Student: The target is the glucose-specific phosphotransferase enzyme IIA component from Priestia, with this sequence: MVSFYALPHAKEIYAPIEGVIDSIFPTKHAFTMKTDSGISILVHIGTDTVQLEGIPFELSANEGDHVKSGDLLGTADFEYIKDKGKGIEVYVVFPELDDSKELTLTKRDRVSSQDIIGTI

The starting binder is an antibody Fv: VH: QVQLVQSGAEVKKPGASVKVSCKASGYSFITSFMNWMRQAPGQGLEWMGWIYIVDDSITYADKFQGRVTFTLDTSISTAYMELSRLRSDDTAVYYCARASLMGPPPFGIDIWGQGTLVTVSS VL: DVVMTQSPLSLPVTLGQPASISCRSSQSLVDDLGRNYLHWYLQKPGQSPQLLIYEASKRFSGVPDRFSGSGSGTDFTLKISRVEAEDVGVYYCMQSLHLKYTFGQGTKLEIK

Modelled complex:
């Protein structure tokens, strides 16, 4: 299983890769995507943030939406998350990939350093 | 094949503790929740709480807050539930059940362990 | 806590006839994306519960099409178009929208 995290610099959450938004957790702290090649991705915003009952999260994307790398998907109030004593790391997890397979992810200039796409 | 295998039945006296294990196989343990439920003899299902394995965050049902503890050993894909200060009305079958983040159903409880009978008697 | 109320609690049914089970929630189970977080489980005698219907109306993999779910918000129904002997057991509704998940009391389906 391949995973990495990024520390956000801004509230915006951007699509890490081109694909379809598959499922969004009711509290919106996490969502899944499927790439055009069929690879599953979990994006998880923060640590222990399910406990915040959705308050800091807004997603503008919907299940079934096709998105391009760097498309705006929503926002997270990371100051609120920190004030509640929770972690602000944004995790990208590839549960179907083993350690022998890598994805090259794209970072765009118009996306802040909180862009969760990058070479680890 | 996706599977949850629980530890065997236990008989305990009031005031003791019990620790039930739940070993997962056949799926990504890390990208899931482990839920715990119980069912007293002849009664319905009662949710005890969950542990979100990605980040170790835990939610306990209010009724069990202060008596129940969920822990993990990710090196062997095993979740544990410990219930302390047992009473006779804690006699029940205890179940672990996963909720996979990847679905279907996404975030839904789909696979249950076989259950562990815990009998509390004096 | 969200209270889940099932009706009936005991359901004797003649083999081959339809069955219907109601589940009501004390709070809405619809999220802002329009999804209903109401699920149906069957616990056959001596077995662990198994998922039948998720998100009110979607059949889980391997579940026969004689099972169907409907409803939205606070009122939900599970239907079996023609009851078979293997359908005997206790049916539970469960909500997963509001933390501290809750089950209905169960409906025991028996062949009379």
């Amino acid at each position: 299983m391949v995973s990495f995290y990024a520390l956000p610099h801004a509230k915006e959450i951007y699509a890490p890769i081109e694909g379809v938004i598959d499922s969004i957790f009711p509290t919106k702290h996490a969502f899944t995507m499927k790439t055009d090649s069929g690879i599953s991705i979990l994006v998880h915003i923060g640590t222990d943030t399910v406990q915040l009952e959705g308050i800091p999260f807004e997603l503008s994307a919907n299940e079934g939406d096709h998105v391009k790398s760097g498309d705006l998907l929503g926002t997270a109030d990371f100051e609120y998350i920190k004030d509640k004593g929770k972690g602000i790391e944004v995790y990208v997890v590839f549960p179907e990939l083993d350690d022998s397979k890598e994805l090259t992810l794209t970072k765009r200039d118009r996306v802040s350093s909180q862009d969760i796409i990058g070479t680890i | 094949q996706v599977q949850l295998v629980q530890s065997g039945a236990e008989v305990k006296k009031p005031g003791a503790s019990v620790k039930v294990s739940c070993k997962a196989s056949g799926y990504s343990f890390i990208t899931s929740f482990m839920n715990w439920m119980r069912q007293a003899p002849g009664q319905g299902l009662e949710w005890m709480g969950w542990i979100y394995i990605v980040d170790d965050s835990i939610t306990y049902a209010d009724k069990f807050q202060g008596r129940v503890t969920f822990t993990l050993d990710t090196s062997i894909s095993t979740a544990y539930m410990e219930l302390s200060r047992l009473r006779s009305d804690d006699t029940a079958v205890y179940y672990c059940a996963r909720a996979s983040l990847m679905g279907p159903p996404p975030f839904g409880i789909d696979i249950w362990g076989q259950g562990t009978l815990v009998t509390v008697s004096s | 806590d969200v209270v889940m109320t099932q009706s009936p609690l005991s359901l004797p049914v003649t083999l081959g006839q339809p069955a219907s089970i109601s589940c009501r929630s004390s709070q809405s189970l619809v999220d802002d994306l329009g999804r209903n977080y109401l699920h149906w489980y069957l616990q056959k005698p001596g077995q662990s519960p198994q998922l039948l219907i998720y998100e009110a109306s979607k059949r889980f993999s391997g579940v026969p099409d004689r099972f169907s779910g409907s409803g939205s918000g606070t009122d939900f129904t599970l239907k079996i178009s023609r009851v078979e002997a293997e359908d005997v057991g206790v049916y539970y509704c469960m909500q997963s929208l509001h933390l501290k998940y809750t089950f209905g009391q169960g409906t025991k389906l028996e062949i009379k």

What does the site look like?

Tutor: The target offers nonpolar surface at Phe25 and Pro26, and again at Leu42, Val93 and Pro95. Its polar groups include His29, His44, Asp48 and Gln51, along with Lys28 and Glu63. Numbering runs sequentially along each chain, rather than by an antibody scheme. All structures and outcomes here are computed predictions, with no measurements behind them.

Student: The first trial changes heavy-chain Val54 to Tyr in CDR-H2 and Phe107 to Ile in CDR-H3. How does it fare?

Tutor: It ranks about level with the start, which remains the incumbent, our best design so far. Tyr54 keeps valine's contact with target His44 and extends to Tyr91 and Val93. Ile107 stays on target Phe25 but trades Ser23 and Ile24 for Pro26. The mutations may offset each other, or both may matter little.

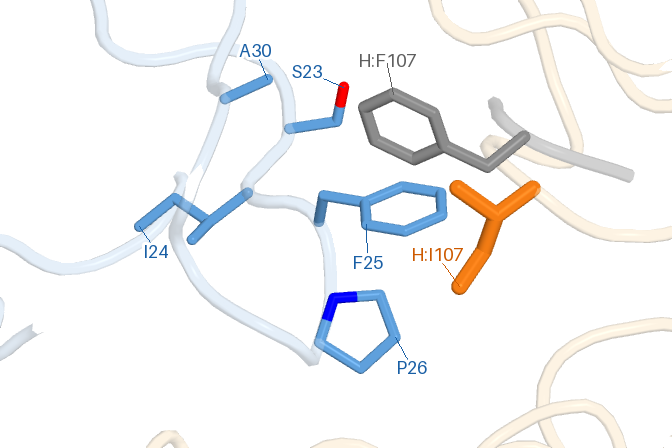
Heavy-chain Phe107 to Ile beside target Ser23, Ile24, Phe25 and Pro26, with the old side chain gray, the new one orange and the target's residues blue. Only one of the repeated predictions is pictured each time, with dashes for its possible hydrogen bonds; a bond that most other predictions lack is treated as absent in the text.

Student: What about heavy-chain Tyr52 to Glu, in CDR-H2?

Tutor: That ranks far higher and becomes the incumbent. Tyrosine lies against target His44 and hydrogen-bonds to it. Glutamate does both and also bonds to target His29. Meanwhile, heavy-chain Ser57 gains a hydrogen bond to target Gln51, and heavy-chain Leu101 meets target Phe25. A carboxylate suits histidines, but the benefit may come from removing a bulky ring and letting the loops settle.

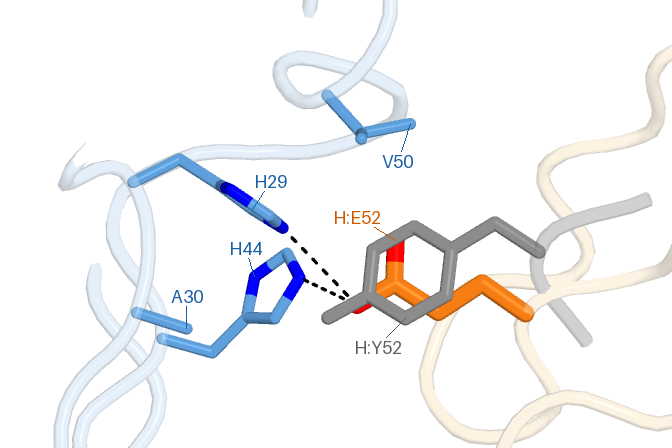
Heavy-chain Tyr52 to Glu, with target His29, His44 and Val50.

Student: Next come heavy-chain Val54 to Ile and, in CDR-H3, Ile109 to Leu.

Tutor: The pair ranks higher, and both are carried forward. Ile54 rests on target His44 as valine does, while position 109 has no lasting target contact with either side chain. Heavy-chain Met102 picks up target Leu42. A subtle improvement in fit is plausible, but neither mutation can be credited alone.

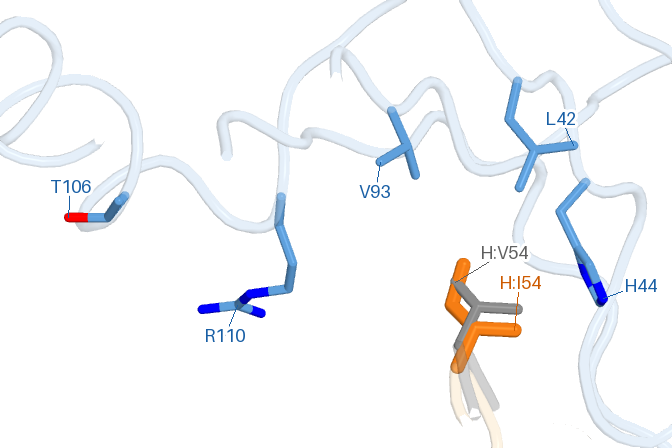
Heavy-chain Val54 to Ile, with target Leu42, His44 and Val93.

Student: And heavy-chain Ser57 to Asn with Thr59 to Asn, both in CDR-H2?

Tutor: Far lower, so the incumbent stays. Ser57 hydrogen-bonds to target Asp48 and Gln51, whereas Asn57 touches both but bonds only to Gln51. Asn59 loses threonine's bond to that same glutamine. Heavy-chain Asp55 also ends up near the negative charge of target Asp48. Together, the longer amides seem to disturb a closely fitted polar network.

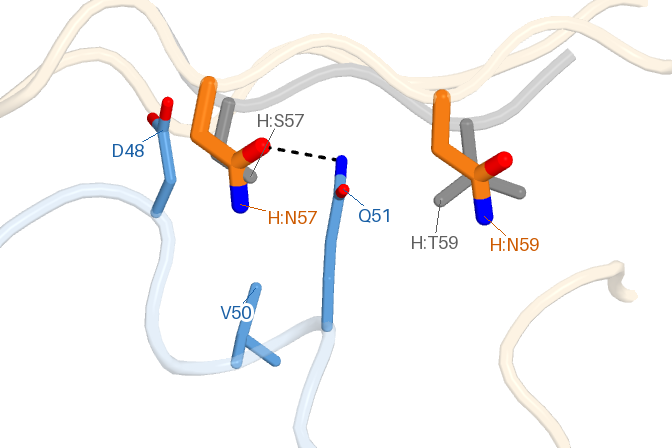
Heavy-chain Ser57 to Asn and Thr59 to Asn, with target Asp48, Val50 and Gln51.

Student: What does heavy-chain Phe33 to Tyr do in CDR-H1?

Tutor: The ranking hardly moves, and Phe33 is retained. Phenylalanine grazes target Val50, and tyrosine adds only a glancing approach to His29. Light-chain Leu99 gains contact with target Val50, without evident benefit.

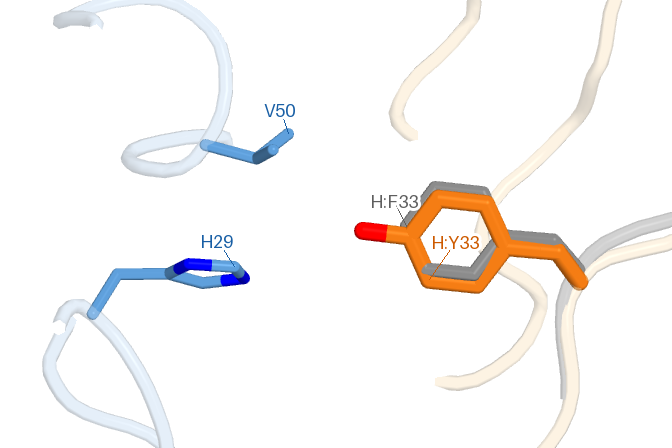
Heavy-chain Phe33 to Tyr, with target His29 and Val50.

Student: How about heavy-chain Thr31 to Ile in CDR-H1, with light-chain Arg35 to Ala in CDR-L1?

Tutor: This trial ranks lower and is set aside. Thr31 sits against target Leu42 and Val93, and isoleucine swaps Val93 for Pro95. Ala35 gives up arginine's salt bridge to target Glu63 and its hydrogen bond to the backbone of target Ile24. Heavy-chain Met102 also leaves target Leu42, though other contacts form. Either mutation could be responsible.

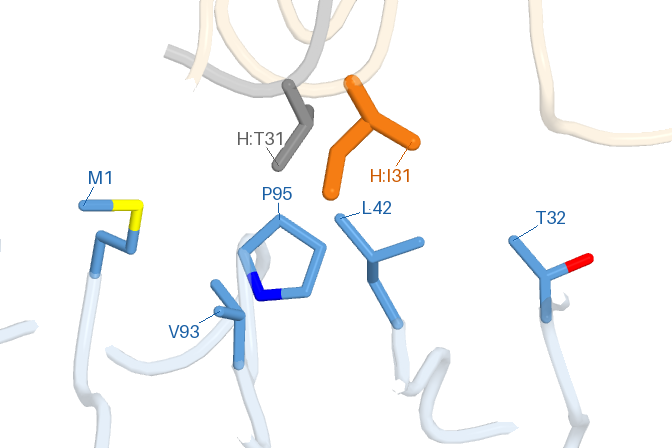
Heavy-chain Thr31 to Ile, with target Leu42, Val93 and Pro95.

Student: What follows from heavy-chain Ala99 to Leu in CDR-H3 and light-chain Ser96 to Thr in CDR-L3?

Tutor: The design ranks higher and takes over as incumbent. Neither original residue touches the target consistently. Heavy-chain Leu99 just brushes target Phe25, and light-chain Thr96 just brushes Pro26. Heavy-chain Phe107 gains target Ile24 and light-chain Leu99 gains target Val50, while heavy-chain Met102 loses target Leu42. The added bulk may support neighbouring loops, although the direct contacts explain little.

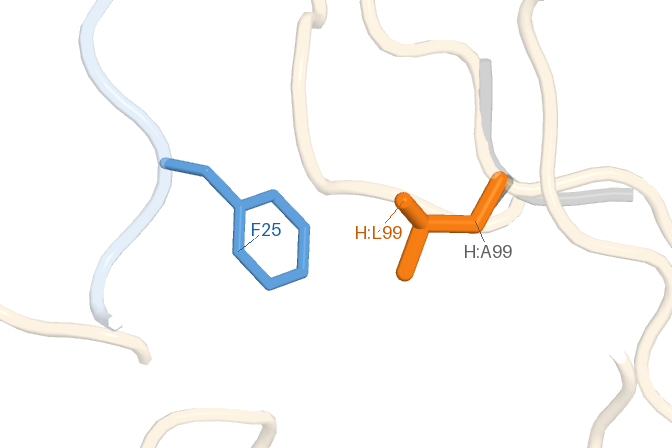
Heavy-chain Ala99 to Leu, with target Phe25.

Student: Back in CDR-H2, what of heavy-chain Asp55 to Gln with Ser57 to Ile?

Tutor: It ranks far lower, and neither is kept. Gln55 preserves aspartate's hydrogen bond to the target backbone at Asp48 and adds another at Gly46. Ile57 still touches target Asp48 but has no hydroxyl to bond with it or with Gln51. The backbone bond from heavy-chain Ile58 to target Gln51 disappears too. Those losses probably outweigh the new contacts.

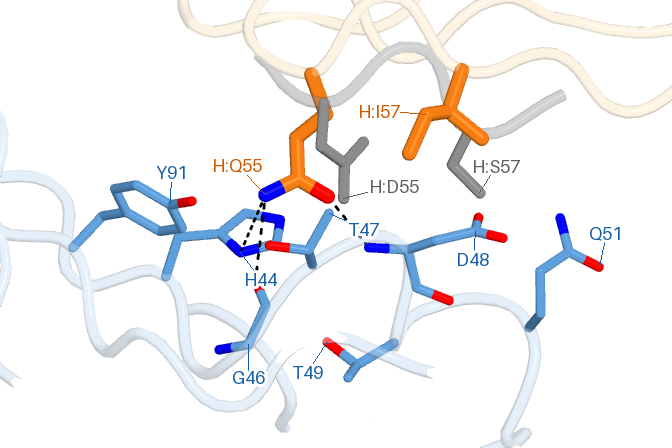
Heavy-chain Asp55 to Gln and Ser57 to Ile, with target His44, Gly46, Thr47, Asp48 and Gln51.

Student: Then there is heavy-chain Thr31 to Phe with Ser57 to Glu.

Tutor: That combination also ranks far lower, leaving the incumbent in place. Phe31 keeps threonine's contacts with target Leu42 and Pro95 and adds Met1 and Val93. Glu57 still bonds to target Gln51, but replaces serine's bond to Asp48 with a close approach of like charges. Repulsion is a likely cost. Three different replacements of Ser57 now accompany large drops, though each comes with a second mutation.

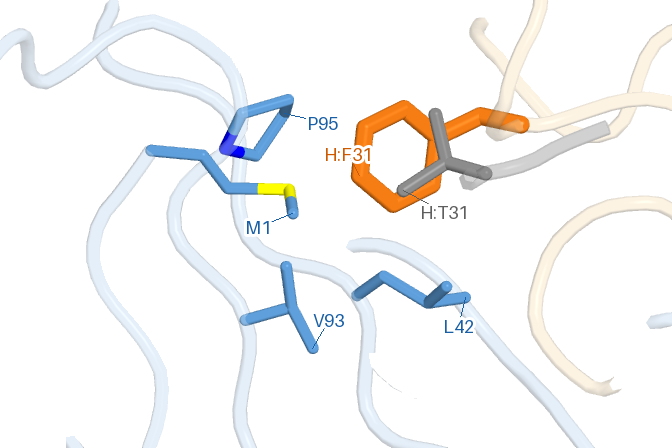
Heavy-chain Thr31 to Phe, with target Met1, Leu42, Val93 and Pro95.

Student: How do light-chain Tyr37 to Thr in CDR-L1 and Leu99 to Tyr in CDR-L3 compare?

Tutor: They rank about even with the incumbent and are not adopted. The shorter Thr37 loses the ring's contact with target Pro26. Tyr99 stays on target Thr27 and exchanges Val50 for Glu53. Several heavy-chain contacts appear, including Trp50 against target Phe25, and these may compensate.

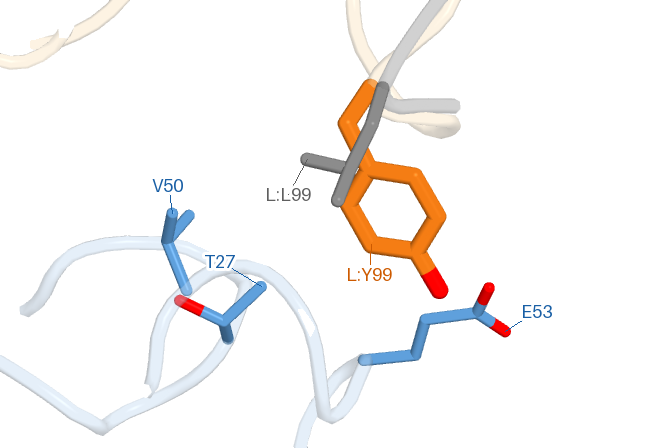
Light-chain Leu99 to Tyr, with target Thr27, Val50 and Glu53.

Student: And heavy-chain Phe107 to Leu by itself?

Tutor: There is no real change in rank, so Phe107 stays. Its ring spans target Ser23 through Pro26, while leucine touches only Phe25 and Pro26. Covering that nonpolar pair appears to be enough.

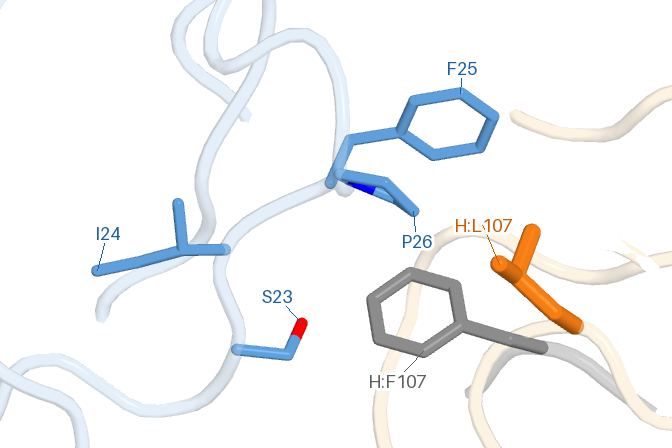
Heavy-chain Phe107 to Leu, with target Ser23, Ile24, Phe25 and Pro26.

Student: What happens with heavy-chain Ser28 to Thr in CDR-H1 and light-chain Arg35 to Gly?

Tutor: Roughly a tie, and the incumbent holds. Thr28 settles against target Pro95, which serine only skims, while Gly35 loses the salt bridge to target Glu63. That bridge may be dispensable, which cautions against blaming its loss for the earlier drop with Ala35.

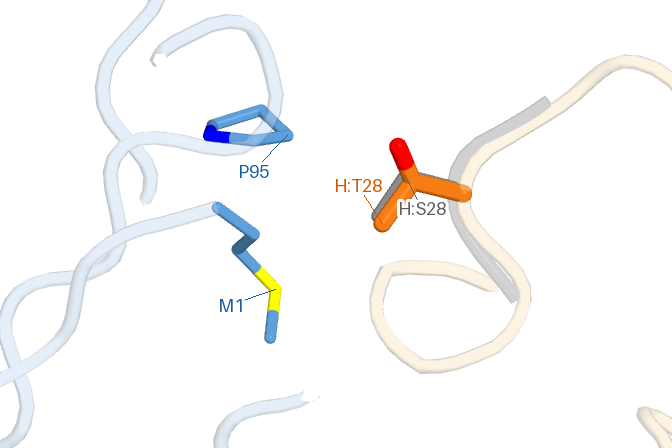
Heavy-chain Ser28 to Thr, with target Met1 and Pro95.

Student: What about heavy-chain Glu52 to Leu with light-chain Tyr37 to Phe?

Tutor: It ranks about the same and is not carried forward. Leu52 gives up the hydrogen bonds to target His29 and His44 and leans on Val50 instead. Phe37 keeps tyrosine's contact with target Pro26. Glutamate's bonds therefore look replaceable: perhaps position 52 mainly needs something smaller than tyrosine.

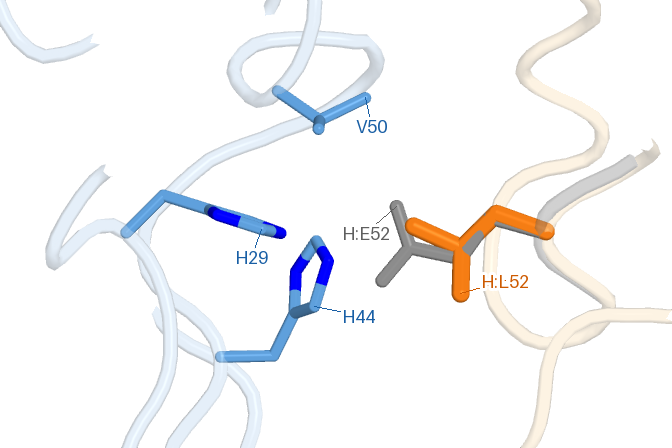
Heavy-chain Glu52 to Leu, with target His29, His44 and Val50.

Student: And heavy-chain Ile58 to Met in CDR-H2, with light-chain Arg35 to Asp?

Tutor: The rank is essentially unchanged, and the incumbent remains. Position 58 bonds to target Gln51 through its backbone, which methionine preserves. Asp35 turns the salt bridge with target Glu63 into a pairing of like charges, again suggesting that this contact counts for little.

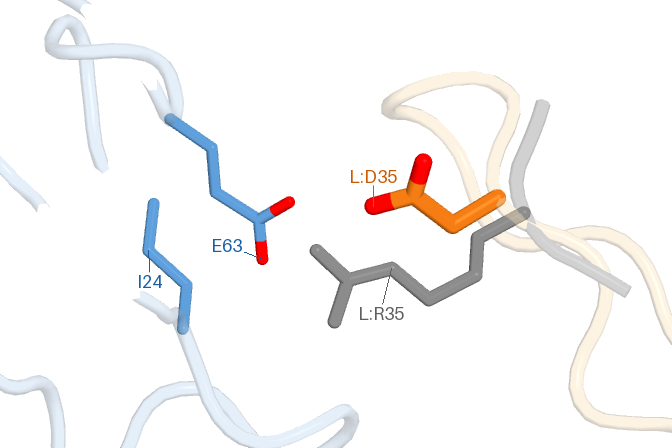
Light-chain Arg35 to Asp, with target Ile24 and Glu63.

Student: Which design is best overall?

Tutor: The one with heavy-chain Tyr52 to Glu, Val54 to Ile, Ala99 to Leu and Ile109 to Leu, plus light-chain Ser96 to Thr. It ranks far higher than the start, and its interface is predicted with confidence. Its sequence is: VH: QVQLVQSGAEVKKPGASVKVSCKASGYSFITSFMNWMRQAPGQGLEWMGWIEIIDDSITYADKFQGRVTFTLDTSISTAYMELSRLRSDDTAVYYCARLSLMGPPPFGLDIWGQGTLVTVSS VL: DVVMTQSPLSLPVTLGQPASISCRSSQSLVDDLGRNYLHWYLQKPGQSPQLLIYEASKRFSGVPDRFSGSGSGTDFTLKISRVEAEDVGVYYCMQTLHLKYTFGQGTKLEIK

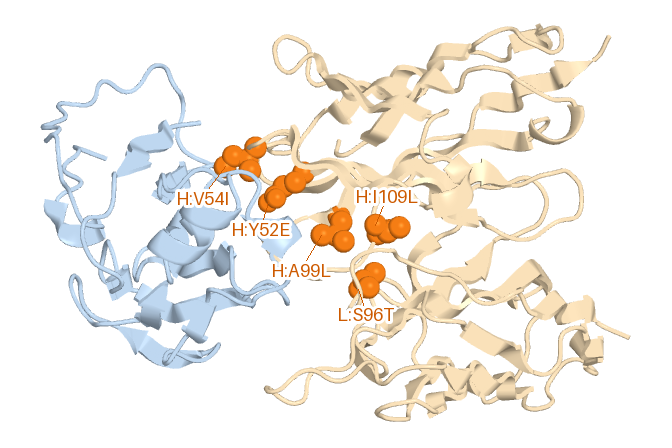
The whole final complex, with the target pale blue, the binder pale orange and the side chains that differ from the start as orange spheres.

Student: So what does this target want from a binder?

Tutor: The predictions favor a closely fitted CDR-H2. At heavy-chain 52, facing the target histidines, they prefer glutamate to tyrosine, and leucine appears to serve too. They favor small hydroxyl side chains at heavy-chain 57 and 59, beside target Asp48 and Gln51. Larger or acidic residues at 57 look best avoided, although that evidence comes from paired mutations.

Around target Phe25 and Pro26, the favored designs have phenylalanine or leucine at heavy-chain 107, with heavy-chain Leu99 and light-chain Thr96 as a pair. Heavy-chain Ile54 and Leu109 are likewise favored together, while the charge at light-chain 35 seems flexible. Extra contacts alone do not ensure better predicted binding, especially when hydrogen bonds to target Asp48 and Gln51 are lost.